# Side-chain swaps in a minibinder against a FAS1-like dehydratase domain

The target was a FAS1-like dehydratase domain-containing protein from Actinomycetota.

Target sequence: MALSAEFLGRTYRADAAHIVSADEVRAFLHAIGEPSGDIAPPTFAIKLALAESESVMKSPELGLDWSRVVHGDQRFEYHRPIRVGDALDCETVIDAIKSVAGNDIITTRCDLTTNSELIVRSWAVLFFRGPEK

Starting binder sequence: GRRLIIDIRFRPREIDPDRDLYELDATVTVIDADSGRVLKVASVSAVFRRKKDEPLPLAFVMRKILYAAGREAMDFLR

Folding the sequences together gives this model.
């Protein structure tokens, strides 16, 4: 069943802000071979954005089959770096829904904000393959 | 500060269809959001096996891409 267009534009907000810790930023910097510091690498945001998008997209009301998911494109728009100590609120929007030949193509947008200031906007394109046969 | 776009485009490809062997190619593009100028293009590939009825190992593949994209884009955020 194709995902209903009624979900287009719906907004989902995470229950609590994520406080960016020194430990998690340091671990990510170490993993990519960069010196320790208080600025998170640009792709650090994907952990937060993907976790929230998955939570939204796994909601039973959407009826999506996660055994058939393929990650398509990913895009980040940075307005400033994420820094240790940021309290990031996450808001997810189902930004596009397309159904083609029994497959669903869904774009989610996740906004990471602090004090209502947009820090990072993230888009993920997810492709849900239709059943074989 | 500088506004950046970091675009990651995935292209899956079957290596051996009879053995469930796949390659995921990723192109990482760093763009100055104000001018539209491309600052850097980098490519990363990961090879993985997907057993019948298993989900794709998304976390593993994304970890490789997160590391590559982070390394490629880090200097533009300073």
């Amino acid at each position: 069943m194709a995902l209903s267009a009624e979900f287009l534009g719906r907004t989902y907000r995470a229950d609590a802000a994520h406080i960016v810790s020194a430990d998690e930023v340091r671990a990510f910097l170490h993993a990519i071979g960069e010196p320790s510091g208080d600025i998170a690498p640009p792709t650090f945001a994907i952990k937060l954005a993907l976790a929230e998008s998955e939570s939204v997209m796994k909601s039973p009301e959407l009826g999506l089959d996660w055994s058939r998911v393929v990650h398509g494109d990913q895009r980040f728009e940075y307005h400033r770096p994420i820094r240790v100590g940021d309290a990031l609120d996450c808001e997810t929007v189902i930004d596009a829904i397309k159904s083609v030949a029994g497959n669903d193509i869904i774009t989610t947008r996740c906004d990471l904000t602090t004090n209502s200031e947009l820090i990072v906007r993230s888009w993920a394109v997810l492709f849900f393959r239709g059943p074989e046969k | 500060g500088r506004r950046l776009i970091i675009d990651i485009r995935f292209r899956p490809r079957e290596i051996d269809p009879d053995r469930d062997l796949y390659e995921l190619d990723a192109t990482v593009t760093v763009i100055d959001a104000d001018s539209g100028r491309v600052l850097k293009v980098a490519s990363v590939s990961a090879v993985f096996r997907r057993k019948k009825d298993e989900p794709l190992p998304l976390a593993f593949v994304m970890r490789k891409i997160l590391y590559a994209a982070g390394r490629e884009a880090m200097d533009f955020l300073r």

All structures and effects below were predicted by a model, and none was tested by experiment.

## The first strand and the helix ends

Step 1 changed binder arginine 2 to methionine, arginine 3 to glutamate and arginine 9 to tyrosine. Ahead of the first strand, Arg2 had grazed target Tyr78, and Arg3 had salt-bridged to Glu77 and touched His79. Within the strand, Arg9 had rested on target Asp73. The swaps were expected to make little difference, so the starting design remained the template, the best design so far. Met2 lay against target Glu77 and His79, Glu3 made a backbone hydrogen bond with Tyr78, and Tyr9 still met Asp73. The new contacts may have offset the lost salt bridge.

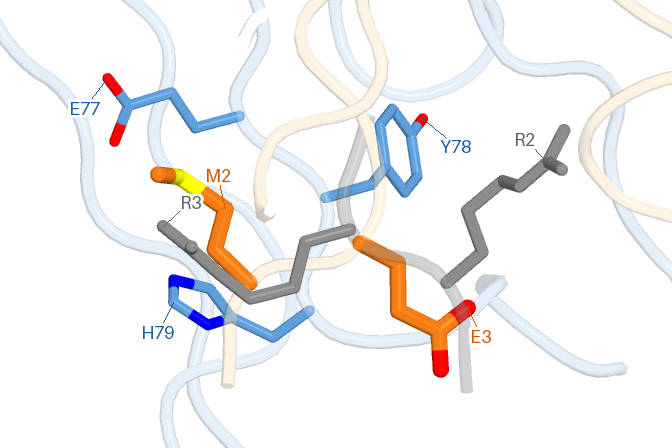
Arginine 2 to methionine and arginine 3 to glutamate near target Glu77, Tyr78 and His79, with old side chains gray, new ones orange and target residues blue. The close-ups each come from a single predicted structure, whose polar contacts are dashed; the discussion ignores those that don't recur across predictions.

Step 2 swapped alanine 59 to arginine and leucine 77 to tryptophan, at opposite ends of the binder helix. Ala59 had made no lasting contact, while Leu77 had sat against target Pro42 and Tyr78. The pair was expected to help and entered the template. Trp77 kept both contacts, added target Pro41 and Pro81, and hydrogen-bonded to the backbone of Ala40; Arg59 only brushed Glu54. An indole offers a flat face to prolines and an NH to a carbonyl, making Trp77 the likelier contributor, although it was not tried alone.

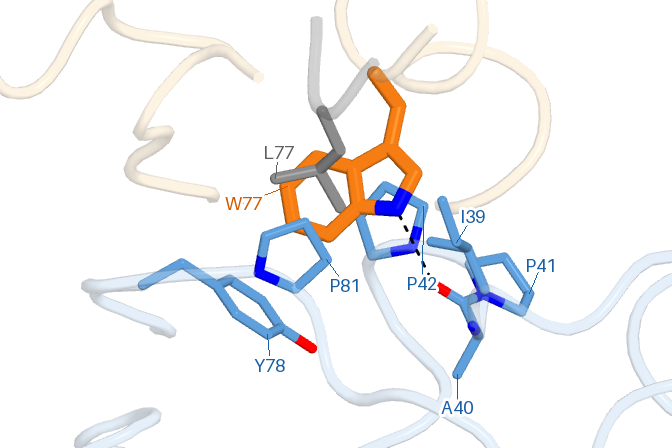
Leucine 77 to tryptophan among target Ala40, Pro41, Pro42, Tyr78 and Pro81.

In step 3, binder isoleucine 8 went to valine and phenylalanine 10 to leucine. Ile8 had paired with the backbone of target Gln74, and Phe10 had covered His71, Gly72 and Asp73, with a backbone bond to Gly72. No real change was expected, and the template stood. Val8 kept its pairing, while Leu10 lay on target Gly72 and bonded to Asp73 through its backbone. This end of the strand apparently tolerated smaller hydrophobic residues.

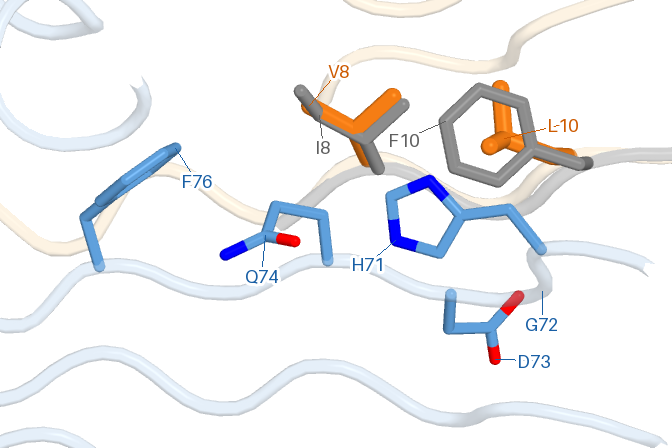
Isoleucine 8 to valine and phenylalanine 10 to leucine beside target His71 to Gln74.

Step 4 combined isoleucine 6 to valine with isoleucine 8 to valine. These binder residues had backbone bonds to target Phe76 and Gln74, respectively, and Ile6 also pressed against Pro42 and Phe76. The pair was expected to be neutral and was not kept. Val6 lost the side-chain contacts, but both backbone bonds survived, probably because β-branched valine suits a strand well.

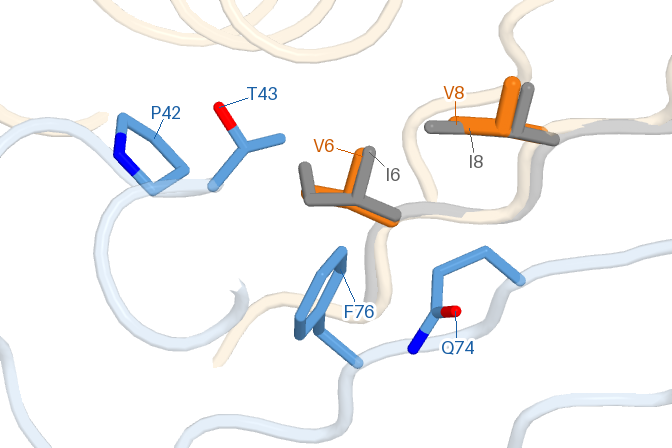
Isoleucine 6 to valine and isoleucine 8 to valine near target Pro42, Gln74 and Phe76.

## The binder loop and the strand pairing

Step 5 changed arginine 50 to valine and aspartate 53 to glutamate in a binder loop. Arg50 had been close to the like-charged target Arg129, and Asp53 had no stable partner. Neither help nor harm was expected, leaving the template intact. Neither new residue held a contact, which suggested that the possible repulsion mattered little.

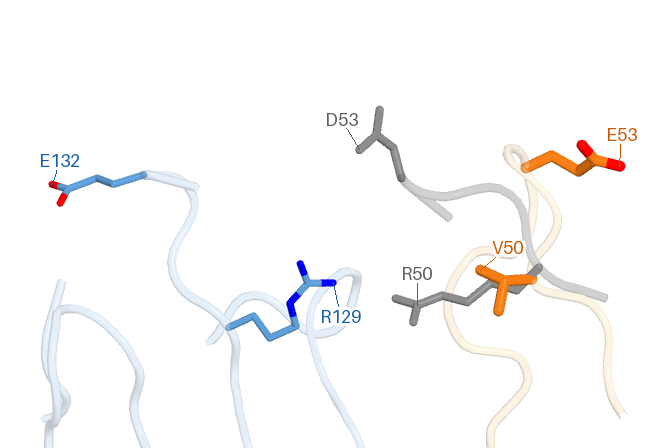
Arginine 50 to valine and aspartate 53 to glutamate, with target Arg129 and Glu132.

Step 6 swapped binder leucine 4 to methionine and isoleucine 6 to proline. Leu4 had paired with the backbone of target Tyr78, while Ile6 had paired with Phe76 and touched its ring and Pro42. These swaps were expected to hurt greatly and were dropped. Both positions still showed backbone bonds, and Pro6 touched target Phe76 and Tyr78, so the contacts explained little. Proline lacks an amide hydrogen and fits poorly in paired strands, making it the more plausible cause, though Met4 could not be excluded.

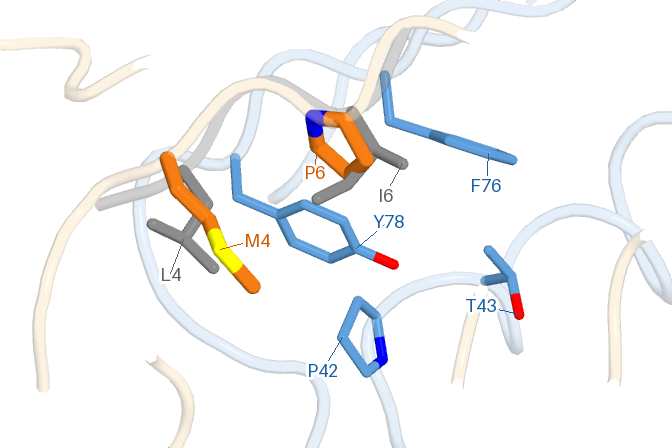
Leucine 4 to methionine and isoleucine 6 to proline near target Pro42, Phe76 and Tyr78.

Step 7 introduced arginine 50 to tyrosine and arginine 78 to tyrosine. Binder Arg50 had neighbored target Arg129, and the terminal Arg78 had salt-bridged to Glu34. The variant was expected to perform like the template, which stayed. Tyr50 hydrogen-bonded to target Arg129 and Tyr78 of the binder leaned on Ile39, but such peripheral contacts seemed to count for little.

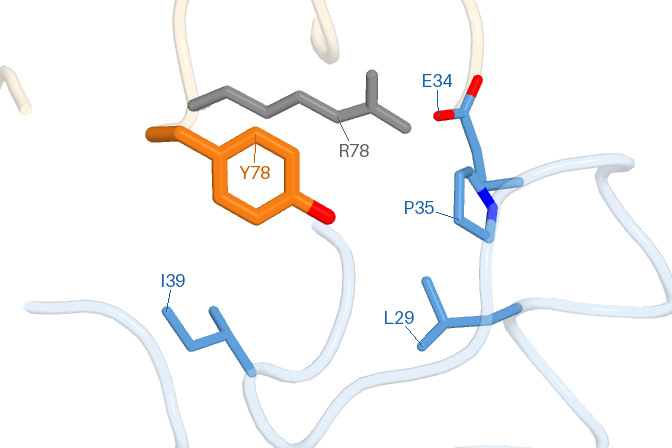
Arginine 78 to tyrosine near target Glu34, Pro35 and Ile39.

In step 8, leucine 4 went to glutamine in the binder strand and alanine 69 to arginine in the helix. Leu4 had bonded to the backbone of target Tyr78, and Ala69 had grazed Thr43. The combination was expected to hurt and was discarded. Gln4 kept the backbone bond and Arg69 found no steady partner, but the binder shifted, losing helix contacts with target Phe28, Thr43 and Ile46. Either polar replacement might have disturbed the packing that positions the helix against the strand.

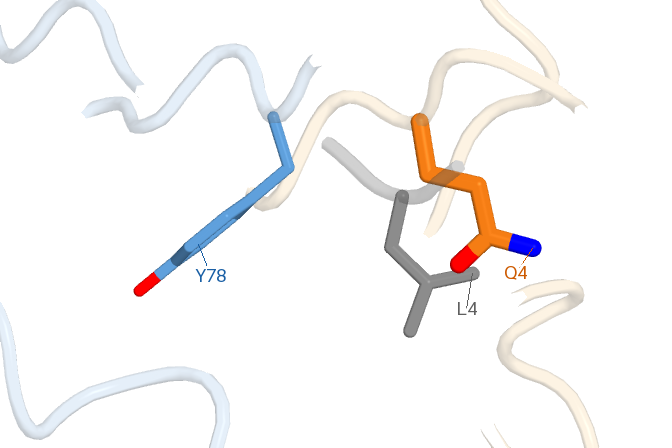
Leucine 4 to glutamine beside target Tyr78.

## The helix face and its neighbors

Step 9 made one swap, binder arginine 78 to glutamine, at the residue that had salt-bridged to target Glu34. It was expected to have little effect and was not adopted. Gln78 only skimmed target Ile39 and Pro81. As in step 7, the terminal salt bridge appeared dispensable, perhaps because it was exposed to water.

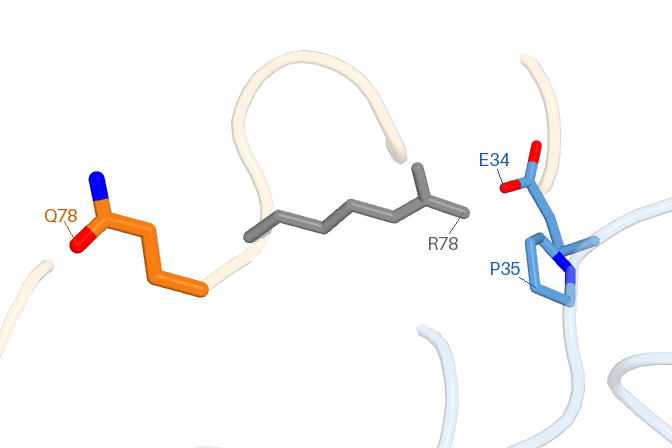
Arginine 78 to glutamine near target Glu34 and Pro35.

Step 10 changed binder arginine 3 to aspartate, isoleucine 6 to serine and methionine 62 to tyrosine. Arg3 had touched target His79, Ile6 had engaged Pro42 and Phe76, and Met62 in the helix had lightly met His71. The set was expected to hurt severely and was rejected. The model could not place the binder reliably, so no new contacts could be assigned. Losing a hydrophobic, strand-favoring residue at position 6 was one possible reason, but the swaps were not separated.

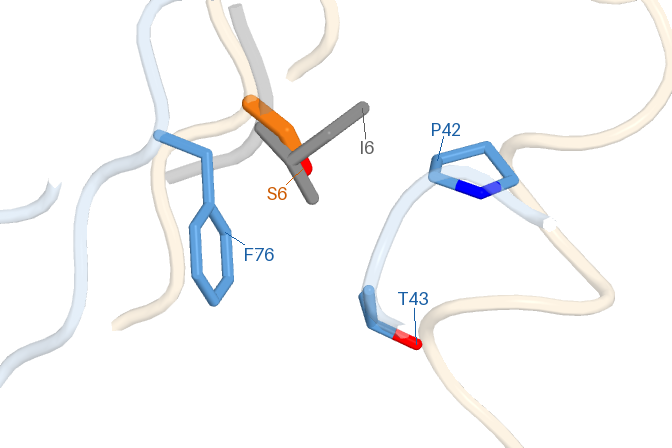
Isoleucine 6 to serine, with target Pro42, Thr43 and Phe76.

Step 11 swapped aspartate 53 to histidine and leucine 66 to aspartate. Binder Asp53 had no regular contact, whereas Leu66 in the helix had rested on target Thr43 and Ile46, with a backbone bond to Thr43. Little change was expected, and the template was retained. His53 grazed target Ser67, and Asp66 kept the Thr43 bond and the Ile46 contact. The contacts did not explain why a charge was tolerated beside a hydrophobic residue.

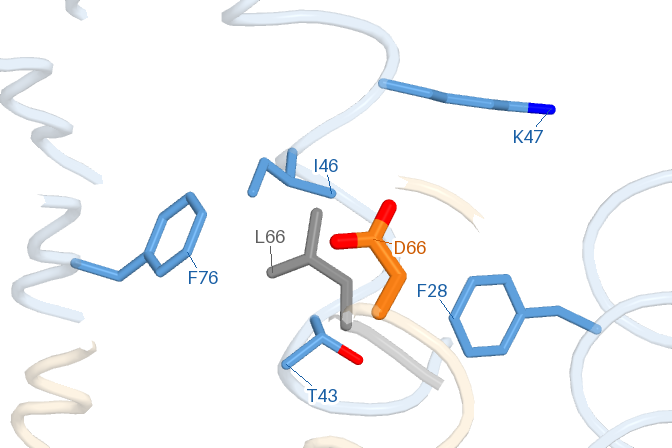
Leucine 66 to aspartate among target Phe28, Thr43, Ile46, Lys47 and Phe76.

Step 12 combined binder leucine 4 to phenylalanine, isoleucine 5 to serine and arginine 71 to phenylalanine. Leu4 had paired with target Tyr78, Ile5 had lain across Arg75 and Glu77, and Arg71 in the helix had touched Ile32 and bonded to its backbone. Together they were expected to hurt, and none was carried forward. Phe4 kept its pairing and Ser5 hydrogen-bonded to target Arg75, but Phe71 made no lasting contact. Reduced packing on both strand and helix may have been responsible.

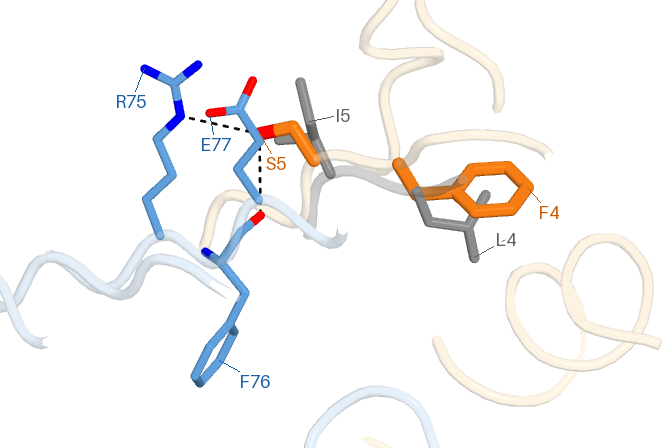
Leucine 4 to phenylalanine and isoleucine 5 to serine near target Arg75, Phe76 and Glu77.

## The strand surface and the interface rim

In step 13, binder arginine 3 went to asparagine, aspartate 7 to glutamate and isoleucine 8 to leucine. Arg3 had touched target His79, Asp7 had brushed Gln74 and Arg75, and Ile8 had paired with Gln74. The result was expected to match the template, which was left alone. Asn3 still met target His79, Glu7 salt-bridged to Arg75, and Leu8 added contacts with Gln74 and Phe76. Again, a surface salt bridge seemed to add little.

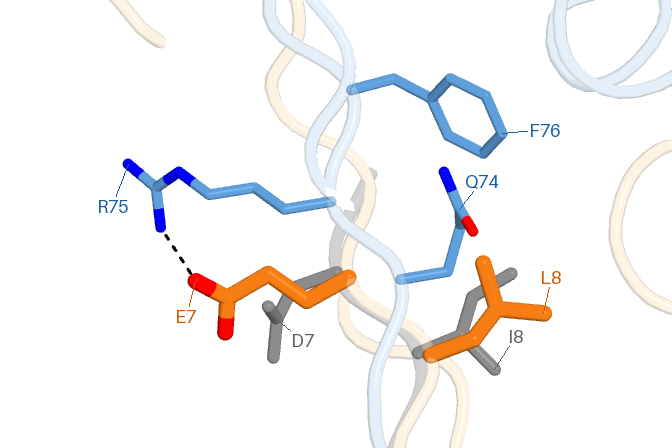
Aspartate 7 to glutamate and isoleucine 8 to leucine beside target Gln74, Arg75 and Phe76.

Step 14 changed binder arginine 9 to tyrosine, leucine 56 to aspartate and alanine 69 to leucine. All three had made only glancing contacts: Arg9 with target Gly72 and Asp73, Leu56 with Val69, and Ala69 with Thr43. No net effect was expected, and the swaps were set aside. Tyr9 settled on target Asp73 and Leu69 on Thr43, while Asp56 approached the like-charged Glu54 and a few strand contacts disappeared. Small gains and losses may have cancelled.

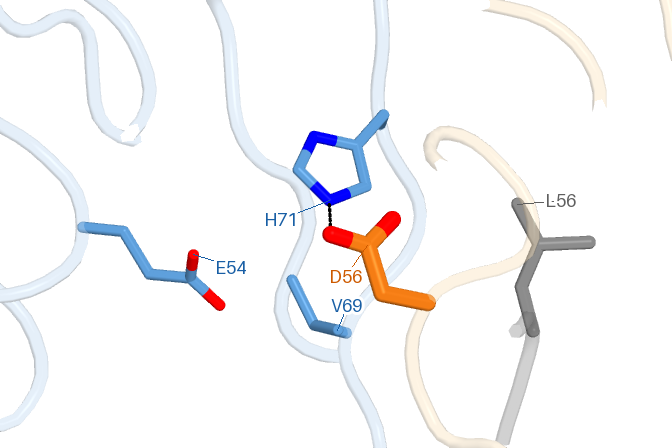
Leucine 56 to aspartate near target Glu54, Val69 and His71.

## The middle of the helix and the preceding loop

Step 15 swapped tyrosine 67 to phenylalanine, where the binder helix had met target Phe28, Ala31 and Ile32. This was expected to be neutral, so Tyr67 stayed. Phe67 touched the same three residues, implying that this hydrophobic patch had little use for the hydroxyl.

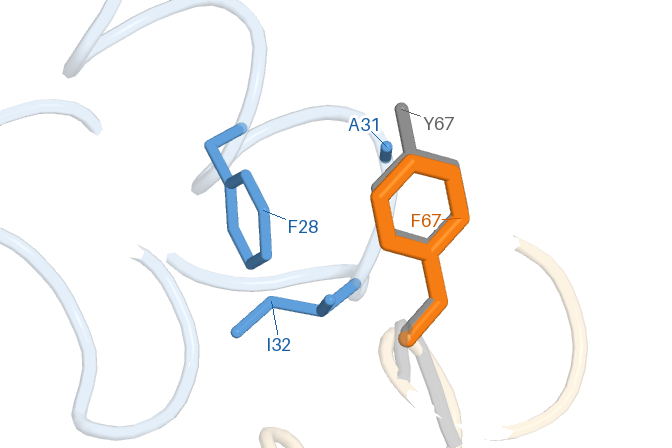
Tyrosine 67 to phenylalanine against target Phe28, Ala31 and Ile32.

Step 16 changed binder leucine 66 to phenylalanine. Leu66 had contacted target Thr43 and Ile46 and bonded to Thr43 through its backbone. The swap was expected to help, and the variant became the template. Phe66 kept those contacts and also reached target His71, Gln74 and Phe76. Since aspartate had been tolerated here, the benefit probably came less from hydrophobicity alone than from a ring large enough to reach the target strand.

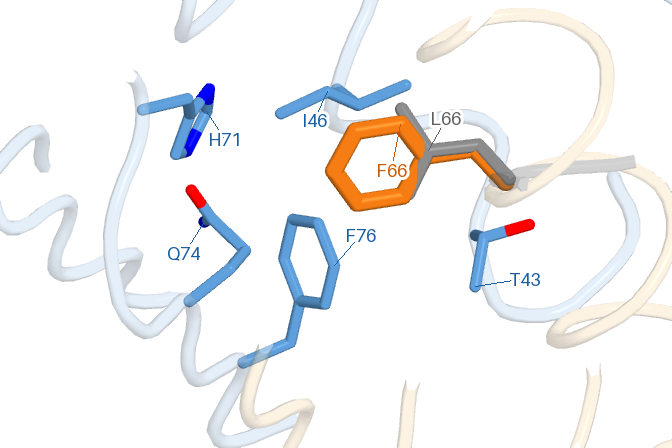
Leucine 66 to phenylalanine among target Thr43, Ile46, His71, Gln74 and Phe76.

In step 17, binder arginine 50, still near target Arg129, went to glutamine. The swap was expected neither to help nor to hurt and was not retained. Gln50 had no steady partner. In line with valine and tyrosine, this suggested that the charge at position 50 was unimportant.

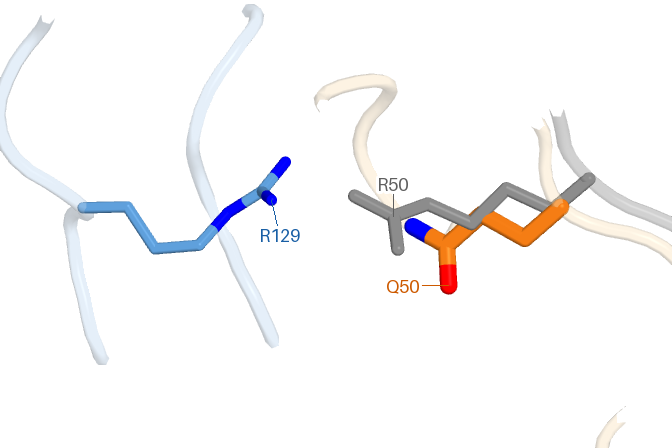
Arginine 50 to glutamine near target Arg129.

Step 18 combined binder valine 47 to arginine, methionine 62 to leucine and glycine 70 to alanine. Val47, in the third strand, had no stable target contact; in the helix, Met62 had touched target His71 and Gly70 had made a backbone bond to Thr43. The set was expected to help and joined the template. Arg47 made no lasting contact, Leu62 stayed on target His71, and Ala70 nestled against Ile32 and Thr43. The added methyl may have filled a gap and steadied the helix, although no variant isolated it.

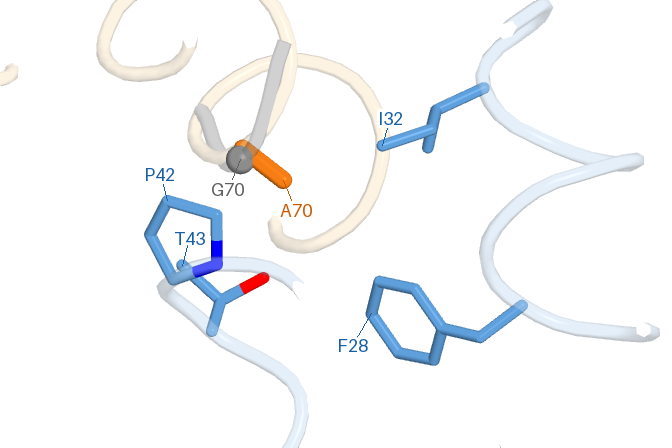
Glycine 70 to alanine among target Phe28, Ile32, Pro42 and Thr43.

## The resulting interface

The best design came from step 18 and carried Arg47, Arg59, Leu62, Phe66, Ala70 and Trp77. Its interface was modelled with confidence, and the six swaps together were expected to help greatly relative to the start.

Final binder sequence: GRRLIIDIRFRPREIDPDRDLYELDATVTVIDADSGRVLKVASVSARFRRKKDEPLPLRFVLRKIFYAAAREAMDFWR

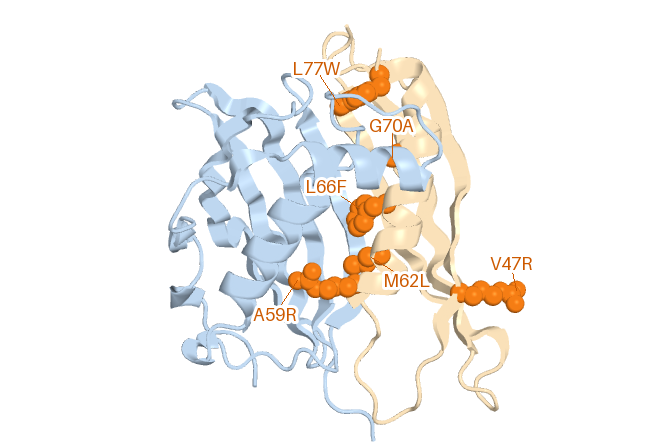
The final complex, with the target pale blue, the binder pale orange and side chains that differ from the start as orange spheres.

The predictions favored a binder strand whose positions 4, 6, 8 and 10 paired with the backbone of target Tyr78, Phe76, Gln74 and Gly72. Hydrophobic residues suited these positions, with valine tolerated at 6 and 8 and leucine at 8 and 10. Binder Ile5 lay across target Arg75 and Glu77.

On the binder helix, they favored a large aromatic at 66 between target Ile46 and Phe76, and either tyrosine or phenylalanine at 67 against Phe28, Ala31 and Ile32. Alanine at 70 against target Ile32 and Thr43 and tryptophan at 77 among Pro41, Pro42 and Pro81 were also favored, though each arrived with other swaps. Binder Leu62, Arg71, Ala73 and Met74 completed this face, and Arg59 salt-bridged to target Glu54.

Changes of charge at binder positions 50 and 78 made little predicted difference. The predictions argued against proline or serine at 6, and for caution with replacing Leu4, Ile5 or Arg71 or placing arginine at 69, although these swaps were only seen in combinations.